# Design review: a minibinder against MgrA

The binder covers a mostly helical surface of MgrA, an HTH-type transcriptional regulator from Flavobacteriales. On one side, a target helix presents leucine and alanine among polar and charged side chains. A loop and the start of another helix form the middle, and on the other side a leucine sits among arginine, lysine and aspartate. The binder is a helical protein of 92 residues that meets this surface with its first, third and fourth helices.

Target sequence: MNNLTNEKVESIDLILKQTWLAVSKMYSEIAQAYDSTTVQALTLLKIDPKHGTRSTDLGPKMAIEPTSLTRIIKLLEDGEYIYKDKGSDDKREVFIKLTEKGVNARNISKEMVLSFNKMIVDKIDAEKLEVFKEVMDTILSLALDAIAKNKK

Starting binder sequence: SGELAKRADETLAEVKELDDEKFALLMANDLEGASEVADKILAKLEEAVGLAKTKKGKRKVLKMAERIEHLYGSSMSPEQQARLDAVMDAMM

The two are predicted to dock like this:
């Protein structure tokens, strides 16, 4: 009944923003129980546990500014979760590698994400989740297309 | 001293309470109220900067600031973000 200009009508943007904020808040509470942060946990998940990850690849994987990444890396390095290593074939490459402590923390972070996603899969019918994924893909494509058009 | 460390911990606990308040306001789509709470969070983090004298204490403040940035950075004004950056830089 309410029209689109009624202030009580939720936009798709607001739904996405609030849903992600709630999920982020949940992960933040869990990470705090491990004396960590969500960003630290997510960063560890983006590091290849066997080979490490190029430092220049990590920022794009996290979709964050270089200065924010520098702070996160320092926290992880100070906490002895990671160390820096040079590439054997190209010495200009710096790899971020996990310590044993880092591998263990990464595993905890992985279990945290898997546990929540299992709750989702257990609660919501597979058919509804499939439709949700299609809708999300479409919204993402619309946003990316709009970005590309603004660049010419 | 142990008194400074205790006060720093208490100040960070107040940030946690303000974090919960900001979260509730954002879930209610009260953007103005949430921005006002962000100012209170920043004031408390700035207070914690002055109390954190040890490496461990500084690391606690930095972690809280990083948490605040992760959750709320996209909704902060440029001035609020600059204050948060300054807190994090001071604790590096």
């Amino acid at each position: 009944m309410n029209n689109l200009t009624n202030e009580k009508v939720e936009s798709i943007d607001l739904i996405l923003k609030q849903t992600w904020l709630a999920v982020s808040k949940m992960y933040s509470e869990i990470a705090q129980a491990y004396d960590s942060t969500t960003v630290q946990a997510l960063t560890l998940l983006k590091i290849d546990p066997k080979h490490g990850t190029r430092s220049t690849d990590l920022g794009p994987k996290m979709a964050i500014e270089p200065t924010s990444l520098t702070r996160i890396i320092k926290l992880l390095e100070d906490g002895e979760y990671i160390y820096k290593d040079k590439g054997s074939d190209d010495k200009r490459e710096v790899f971020i590698k996990l310590t044993e402590k880092g591998v263990n923390a990464r595993n905890i972070s992985k279990e945290m994400v898997l546990s929540f996603n299992k709750m989702i899969v257990d609660k919501i019918d597979a058919e509804k989740l499939e439709v949700f994924k299609e809708v999300m893909d479409t919204i993402l494509s619309l946003a990316l297309d709009a970005i590309a058009k603004n660049k010419k | 001293s142990g008194e400074l460390a205790k006060r720093a911990d208490e100040t960070l606990a107040e940030v946690k309470e303000l974090d919960d308040e900001k979260f509730a306001l954002l879930m209610a789509n009260d953007l103005e109220g949430a921005s006002e709470v962000a100012d209170k969070i920043l004031a408390k983090l700035e207070e914690a900067v002055g109390l954190a004298k040890t490496k461990k204490g500084k690391r606690k403040v930095l972690k809280m600031a990083e948490r605040i940035e992760h959750l709320y950075g996209s909704s902060m004004s440029p001035e609020q973000q600059a204050r948060l950056d300054a807190v994090m830089d001071a604790m590096m």

All structures and binding outcomes here are computational estimates, and none has been measured. Each round makes one mutation in the working design, meaning the best binder so far, and is judged against it.

## Round 1: Lys63 to His

Lys63 to His may leave the binder about as potent at binding the target as the starting design. In helix 3, Lys63 forms a salt bridge with target Asp35, hydrogen bonds to its backbone, and rests against Thr37 and Leu75. Histidine keeps the Thr37 contact and hydrogen bonds to target Gln40, while binder Glu69 gains a salt bridge with target Arg71. The gains seem to balance the losses, and Lys63 stays.

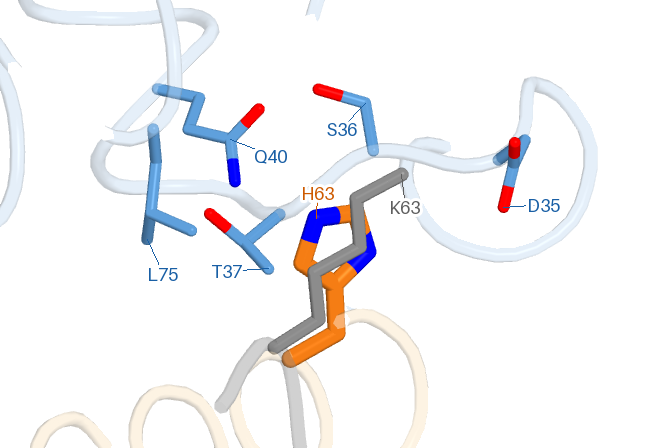
Lys63 to His, with the old side chain in gray, the new one in orange, and target Asp35, Thr37, Gln40 and Leu75 in blue. Throughout, dashed lines are the polar contacts of just the one model drawn; the description keeps to bonds found in a majority of the models.

## Round 2: Arg59 to Asp

The predicted interaction between the target and the Arg59 to Asp variant is essentially unaffected. Both side chains only graze target Leu75 from helix 3. Neither has a charged partner in these models, which may be why reversing the charge matters so little. The mutation is not carried forward.

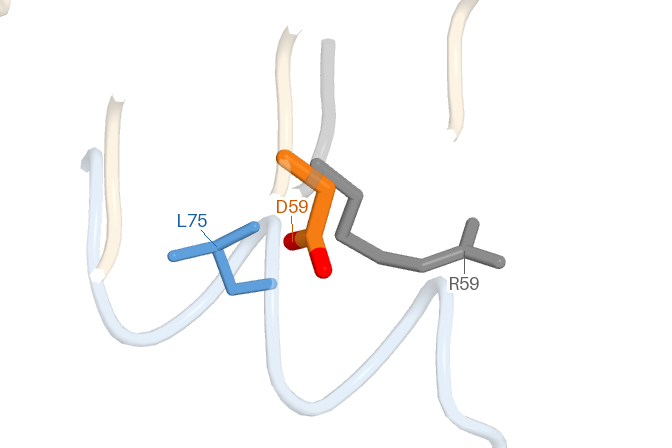
Arg59 to Asp, beside target Leu75.

## Round 3: Met92 to Gln

The short version for Met92 to Gln: likely much worse binding. Met92, the binder's last residue, lies against target Arg71 and Lys74, whereas glutamine touches only Arg71. That arginine also trades its salt bridge with binder Asp89 for one with Glu69. Methionine probably suits the hydrocarbon stems of these basic residues better than a polar amide does, and it is retained.

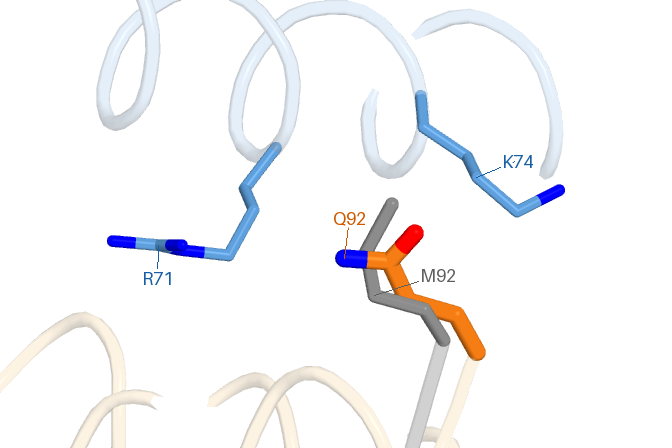
Met92 to Gln, with target Arg71 and Lys74.

## Round 4: Asp89 to Ser

Asp89 to Ser is predicted to make the binder less potent at binding the target. Asp89, in helix 4, pairs with target Arg71, but the shorter, neutral serine finds no stable contact. Binder Glu66 also stops packing against target Thr37. The missing salt bridge is the simplest explanation, and the working design keeps its aspartate.

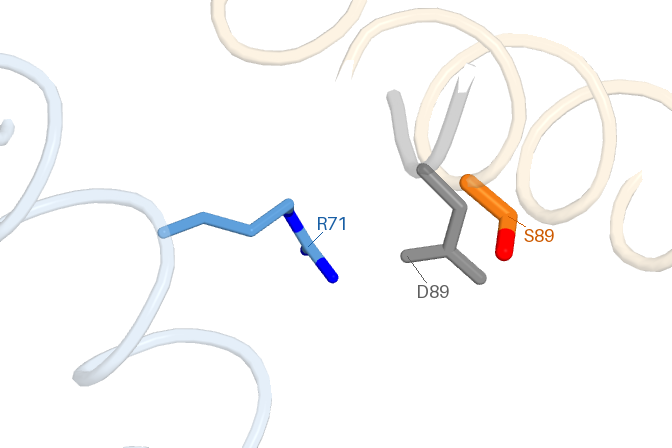
Asp89 to Ser, near target Arg71.

## Round 5: Leu62 to Lys

The modelled interaction between the target and the Leu62 to Lys variant suffers badly. Leu62, in helix 3, makes a hydrophobic contact with target Leu75. The lysine variant cannot be placed reliably on the target, so its contacts are unknown. A positive charge is plausibly unwelcome against a leucine flanked by target Arg71 and Lys74. Leu62 stays.

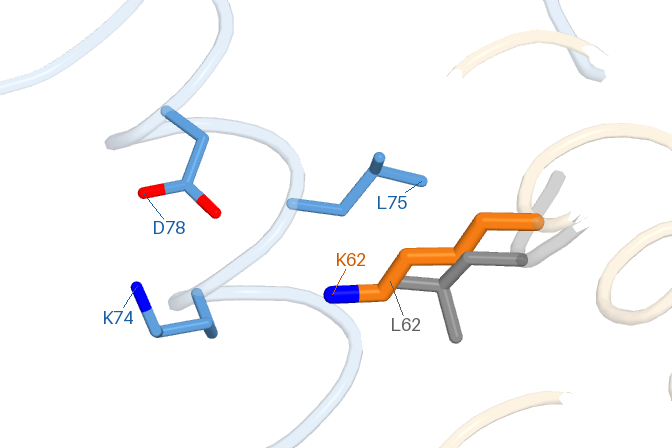
Leu62 to Lys, with target Lys74, Leu75 and Asp78.

## Round 6: Glu66 to Trp

For Glu66 to Trp, the prediction is worse binding. From helix 3, Glu66 hydrogen bonds to target Thr37 and fits against Thr37 and Val39. Tryptophan lies instead on target Arg71, Ile72 and Leu75, and binder Leu62 loses its own contact with Leu75. The large ring appears to displace a neighbour while giving up a polar anchor, so the added packing brings no net benefit. The mutation is dropped.

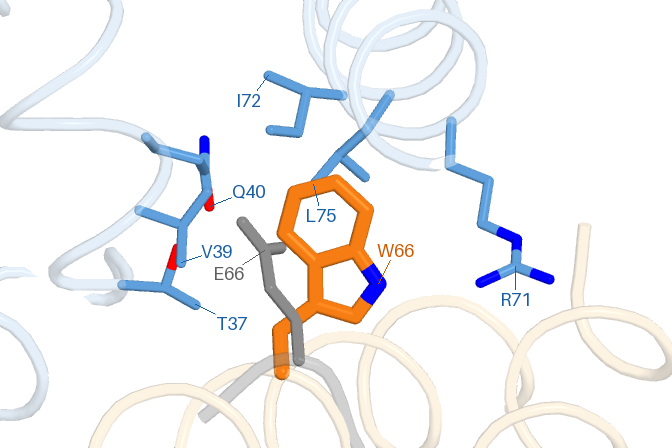
Glu66 to Trp, among target Thr37, Val39, Arg71, Ile72 and Leu75.

## Round 7: Leu62 to Trp

Leu62 to Trp is expected to leave the binder about equally potent at binding the target. Tryptophan preserves the contact with target Leu75 and extends to Arg71. In exchange, packing is lost between binder Met88 and target Arg71, and between binder Glu66 and target Thr37. Together with round 5, this suggests that position 62 tolerates hydrophobic bulk far better than positive charge. The working design keeps leucine.

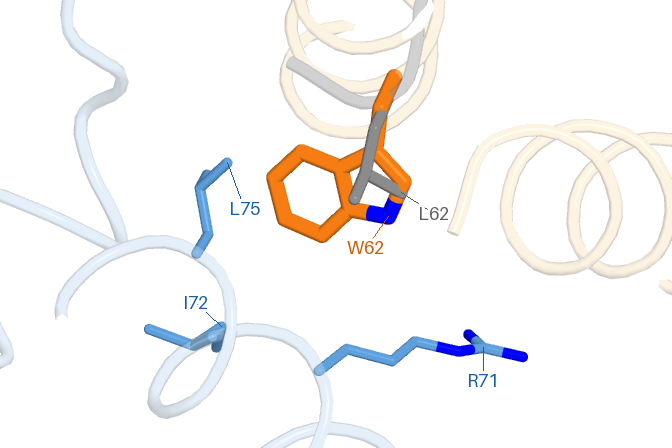
Leu62 to Trp, with target Arg71, Ile72 and Leu75.

## Round 8: Leu26 to Ala

The computed interaction with the target is largely unaffected by Leu26 to Ala. This helix 1 residue loses its side-chain contact with target Leu21, but its backbone still hydrogen bonds to target Gln18. Binder Phe23 and Tyr72 also cover Leu21, which may make the leucine dispensable. With no predicted gain, the mutation is set aside.

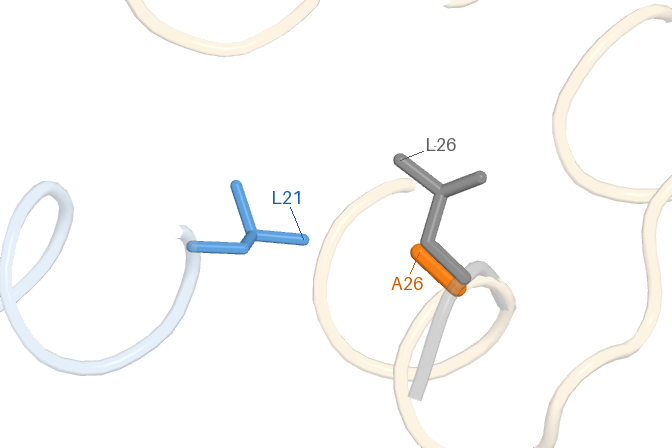
Leu26 to Ala, beside target Leu21.

## Round 9: Met27 to Gln

The short version for Met27 to Gln: better predicted binding. Near the end of helix 1, Met27 leans on target Gln18 and hydrogen bonds to it through the binder's backbone. Glutamine keeps these contacts and adds a hydrogen bond to the backbone of Gln18. The likely advantage is an amide of similar reach that can satisfy a polar group, as methionine does poorly. Gln27 enters the working design.

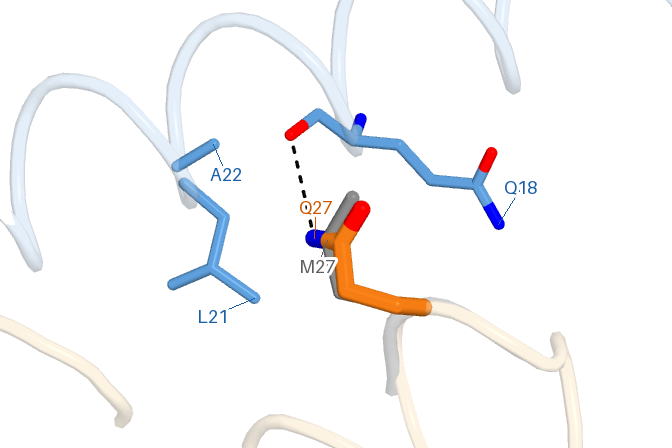
Met27 to Gln, with target Gln18, Leu21 and Ala22.

## Round 10: Met92 to Trp

Met92 to Trp is predicted to render the binder less potent at binding the target than the new working design. In that design Met92 touches target Thr70 as well as Arg71 and Lys74, and tryptophan meets the same residues. Elsewhere, a salt bridge between binder Lys55 and target Asp78 is lost. The local contacts do not explain the result, though a rigid ring might shift this end of the binder. Met92 stays.

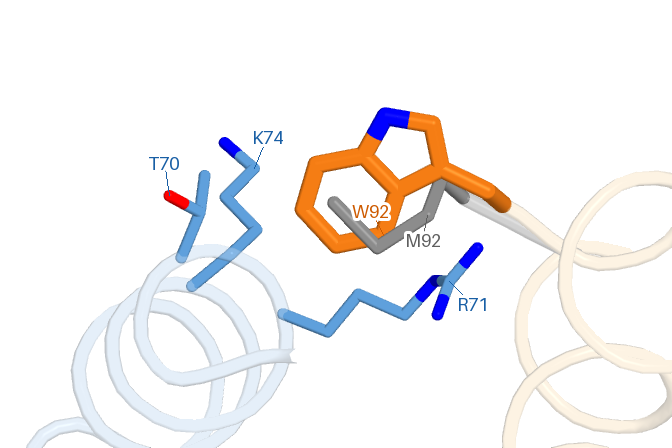
Met92 to Trp, with target Thr70, Arg71 and Lys74.

## Round 11: Met92 to Gln

The predicted interaction suffers when Met92 to Gln is repeated with Gln27 in place. Glutamine again holds only target Arg71, releasing Thr70 and Lys74, and binder Glu66 loses its hydrogen bond to target Thr37. Taken together, the mutations at this position point to a preference for a side chain that is both nonpolar and flexible. The working design is unchanged.

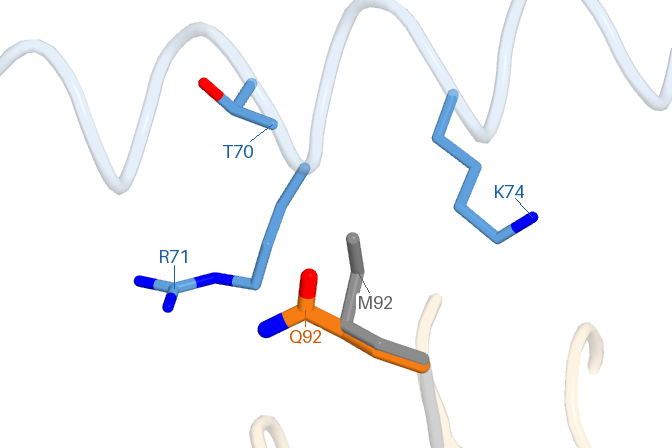
Met92 to Gln, near target Thr70, Arg71 and Lys74.

## Round 12: Asp19 to Arg

For Asp19 to Arg, the expectation is far worse binding. Asp19, in helix 1, forms a salt bridge with target Lys25, although it also sits near the like-charged Glu29. Arginine replaces these contacts with a hydrogen bond to target Gln32. Binder Lys16 is relieved of its closeness to Lys25, but loses its salt bridge with Glu29 and its contact with Gln32. The charge reversal seems to upset the local network of ion pairs, and it is not kept.

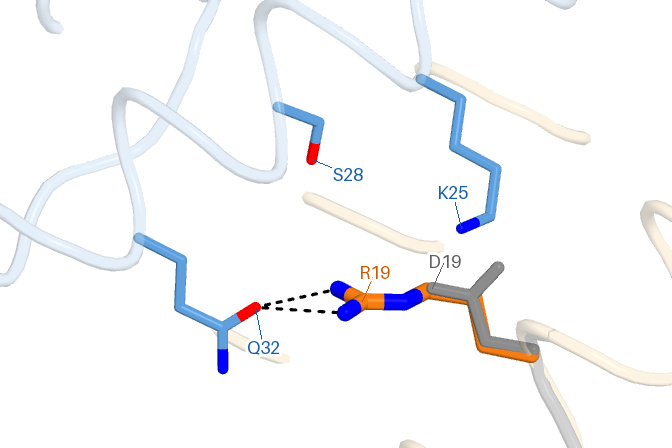
Asp19 to Arg, with target Lys25, Ser28 and Gln32.

## Round 13: Phe23 to Asp

Phe23 to Asp is expected to make the binder far less potent at binding the target. The Phe23 ring projects from helix 1 onto target Leu21, Ala22 and Lys25, while aspartate only skims Leu21 and Lys25. Among other shifts, binder Asp85 gains a salt bridge with target Arg71, and binder Lys55 loses its own with target Asp78. Despite the nearby lysine, this spot apparently needs hydrophobic cover more than another acid. Phe23 stays.

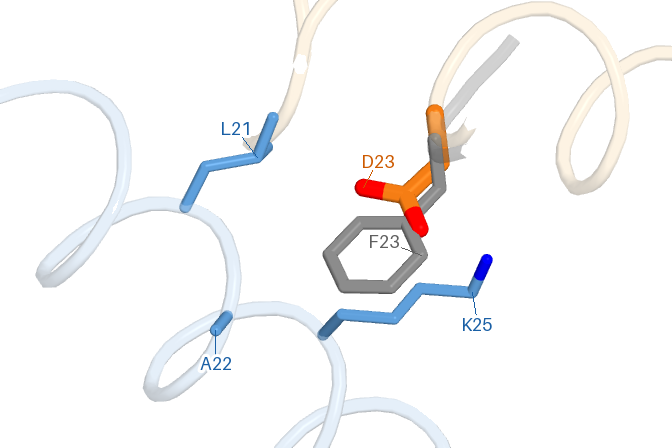
Phe23 to Asp, with target Leu21, Ala22 and Lys25.

## Round 14: His70 to Thr

The modelled interaction between the target and the His70 to Thr variant suffers. His70, in helix 3, sits against target Thr38 and Val39, whereas threonine scarcely reaches Thr38. Binder Asp89 also loses its salt bridge with target Arg71, and binder Met92 parts from target Thr70. The short, branched side chain probably cannot fill the space that the ring occupies. Histidine is retained.

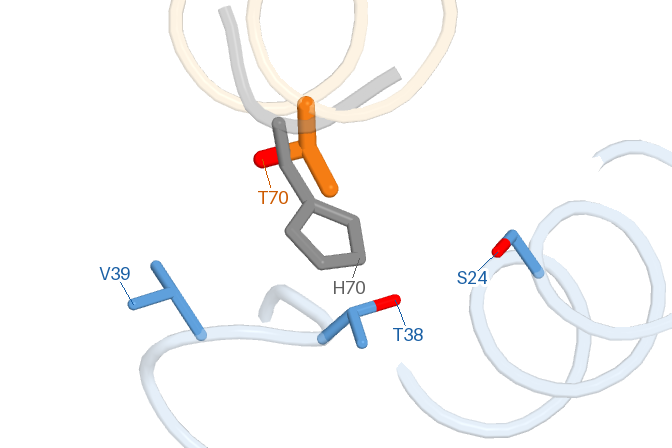
His70 to Thr on the binder, with target Ser24, Thr38 and Val39.

## Round 15: Phe23 to Trp

The short version for Phe23 to Trp: much worse predicted binding. Tryptophan still covers target Leu21, Ala22 and Lys25, but binder Leu26 and Gln27 lose their hydrogen bonds to target Gln18. A new salt bridge from binder Asp85 to target Arg71 does not compensate. The larger ring may prop the end of helix 1 away from the target, so size seems to matter here alongside hydrophobicity. The mutation is dropped.

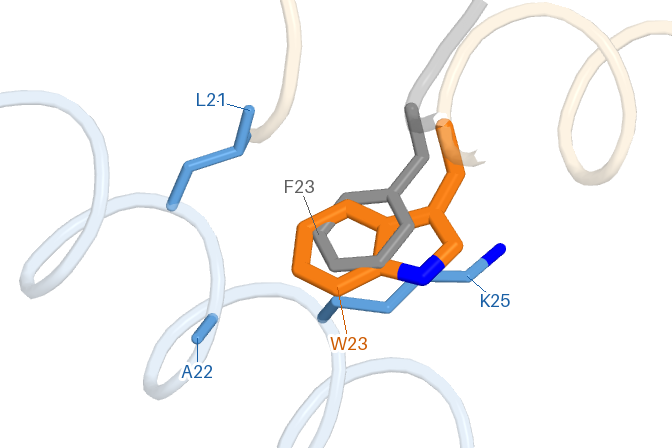
Phe23 to Trp, beside target Leu21, Ala22 and Lys25.

## Round 16: Arg59 to Asn

Arg59 to Asn is predicted to render the binder more potent at binding the target. In the working design, Arg59 now rests on target Leu75. Asparagine keeps that contact and adds hydrogen bonds to target Lys74 and Asp78. A neutral amide can both accept and donate, which plausibly suits these oppositely charged neighbours. The aspartate of round 2 is similar in size but lacks the donor and could be repelled by Asp78. Asn59 is carried forward.

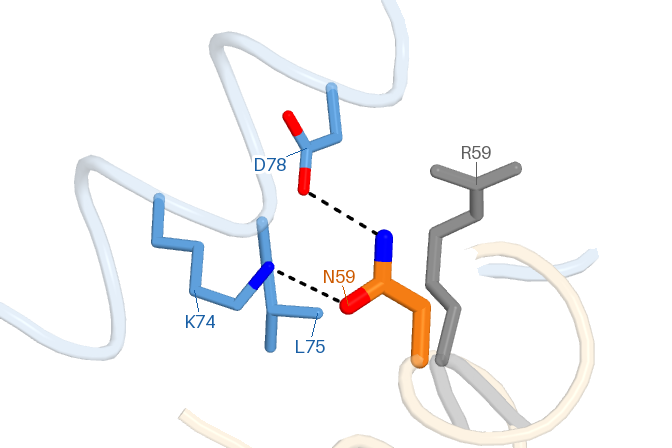
Arg59 to Asn, with target Lys74, Leu75 and Asp78.

## Round 17: Leu71 to Trp

The computed interaction with the target suffers greatly with Leu71 to Trp. Leu71, in helix 3, nestles against target Ser24, Lys25 and Ser28. Tryptophan lands instead on target Val39 and Leu42. Binder Leu26 loses its hydrogen bond to target Gln18, and binder Lys63 comes off target Thr37. The ring is probably too large for the leucine's niche and forces the binder to sit differently. Leu71 stays.

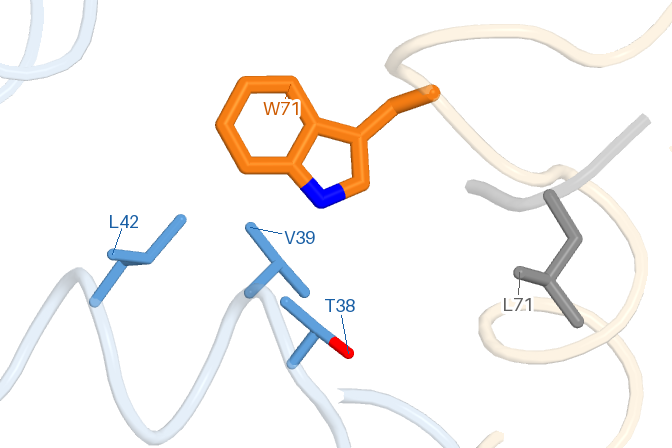
Leu71 to Trp, with the old binder laid onto the new pose, near target Thr38, Val39 and Leu42.

## The best design

The highest-ranked variant combines Met27 to Gln with Arg59 to Asn. It is predicted to bind far better than the starting design, and its interface is modelled with confidence.

Final binder sequence: SGELAKRADETLAEVKELDDEKFALLQANDLEGASEVADKILAKLEEAVGLAKTKKGKNKVLKMAERIEHLYGSSMSPEQQARLDAVMDAMM

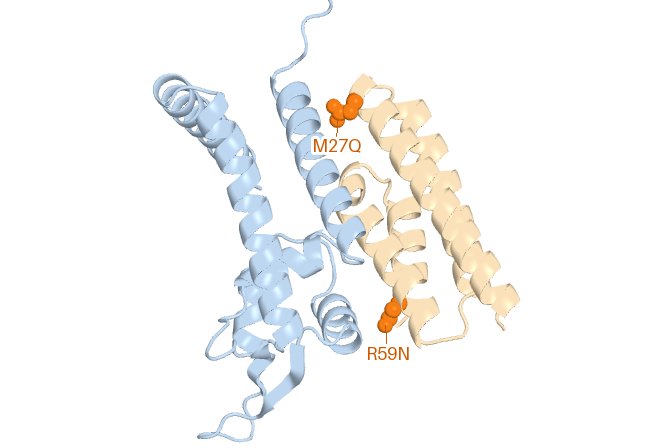
The final complex, with the target in pale blue, the binder in pale orange, and the Gln27 and Asn59 side chains as orange spheres.

## What this target wants from a binder

The predictions favor closely sized hydrophobic residues against the target helix that carries Leu21 and Lys25: phenylalanine at binder position 23 and leucine at 71. They also favor a nonpolar residue at 62 against target Leu75, a flexible methionine at 92 along target Arg71 and Lys74, and histidine over threonine at 70.

Around this packing, the favored polar residues have specific partners. Binder Asp19 pairs with target Lys25, Asp89 with target Arg71, and Glu66 with target Thr37. Neutral amides do best among the residues tried at 27, facing target Gln18, and at 59, facing target Lys74 and Asp78. Alanine at 26, tryptophan at 62 and histidine at 63 are each tolerated without predicted gain.

The predictions argue against positive charge at 19 or 62, polar replacements at 23 or 92, and removing the acid at 89. They also disfavor tryptophan at 23, 66, 71 and 92, where the ring finds target surface to touch but contacts elsewhere in the interface are lost.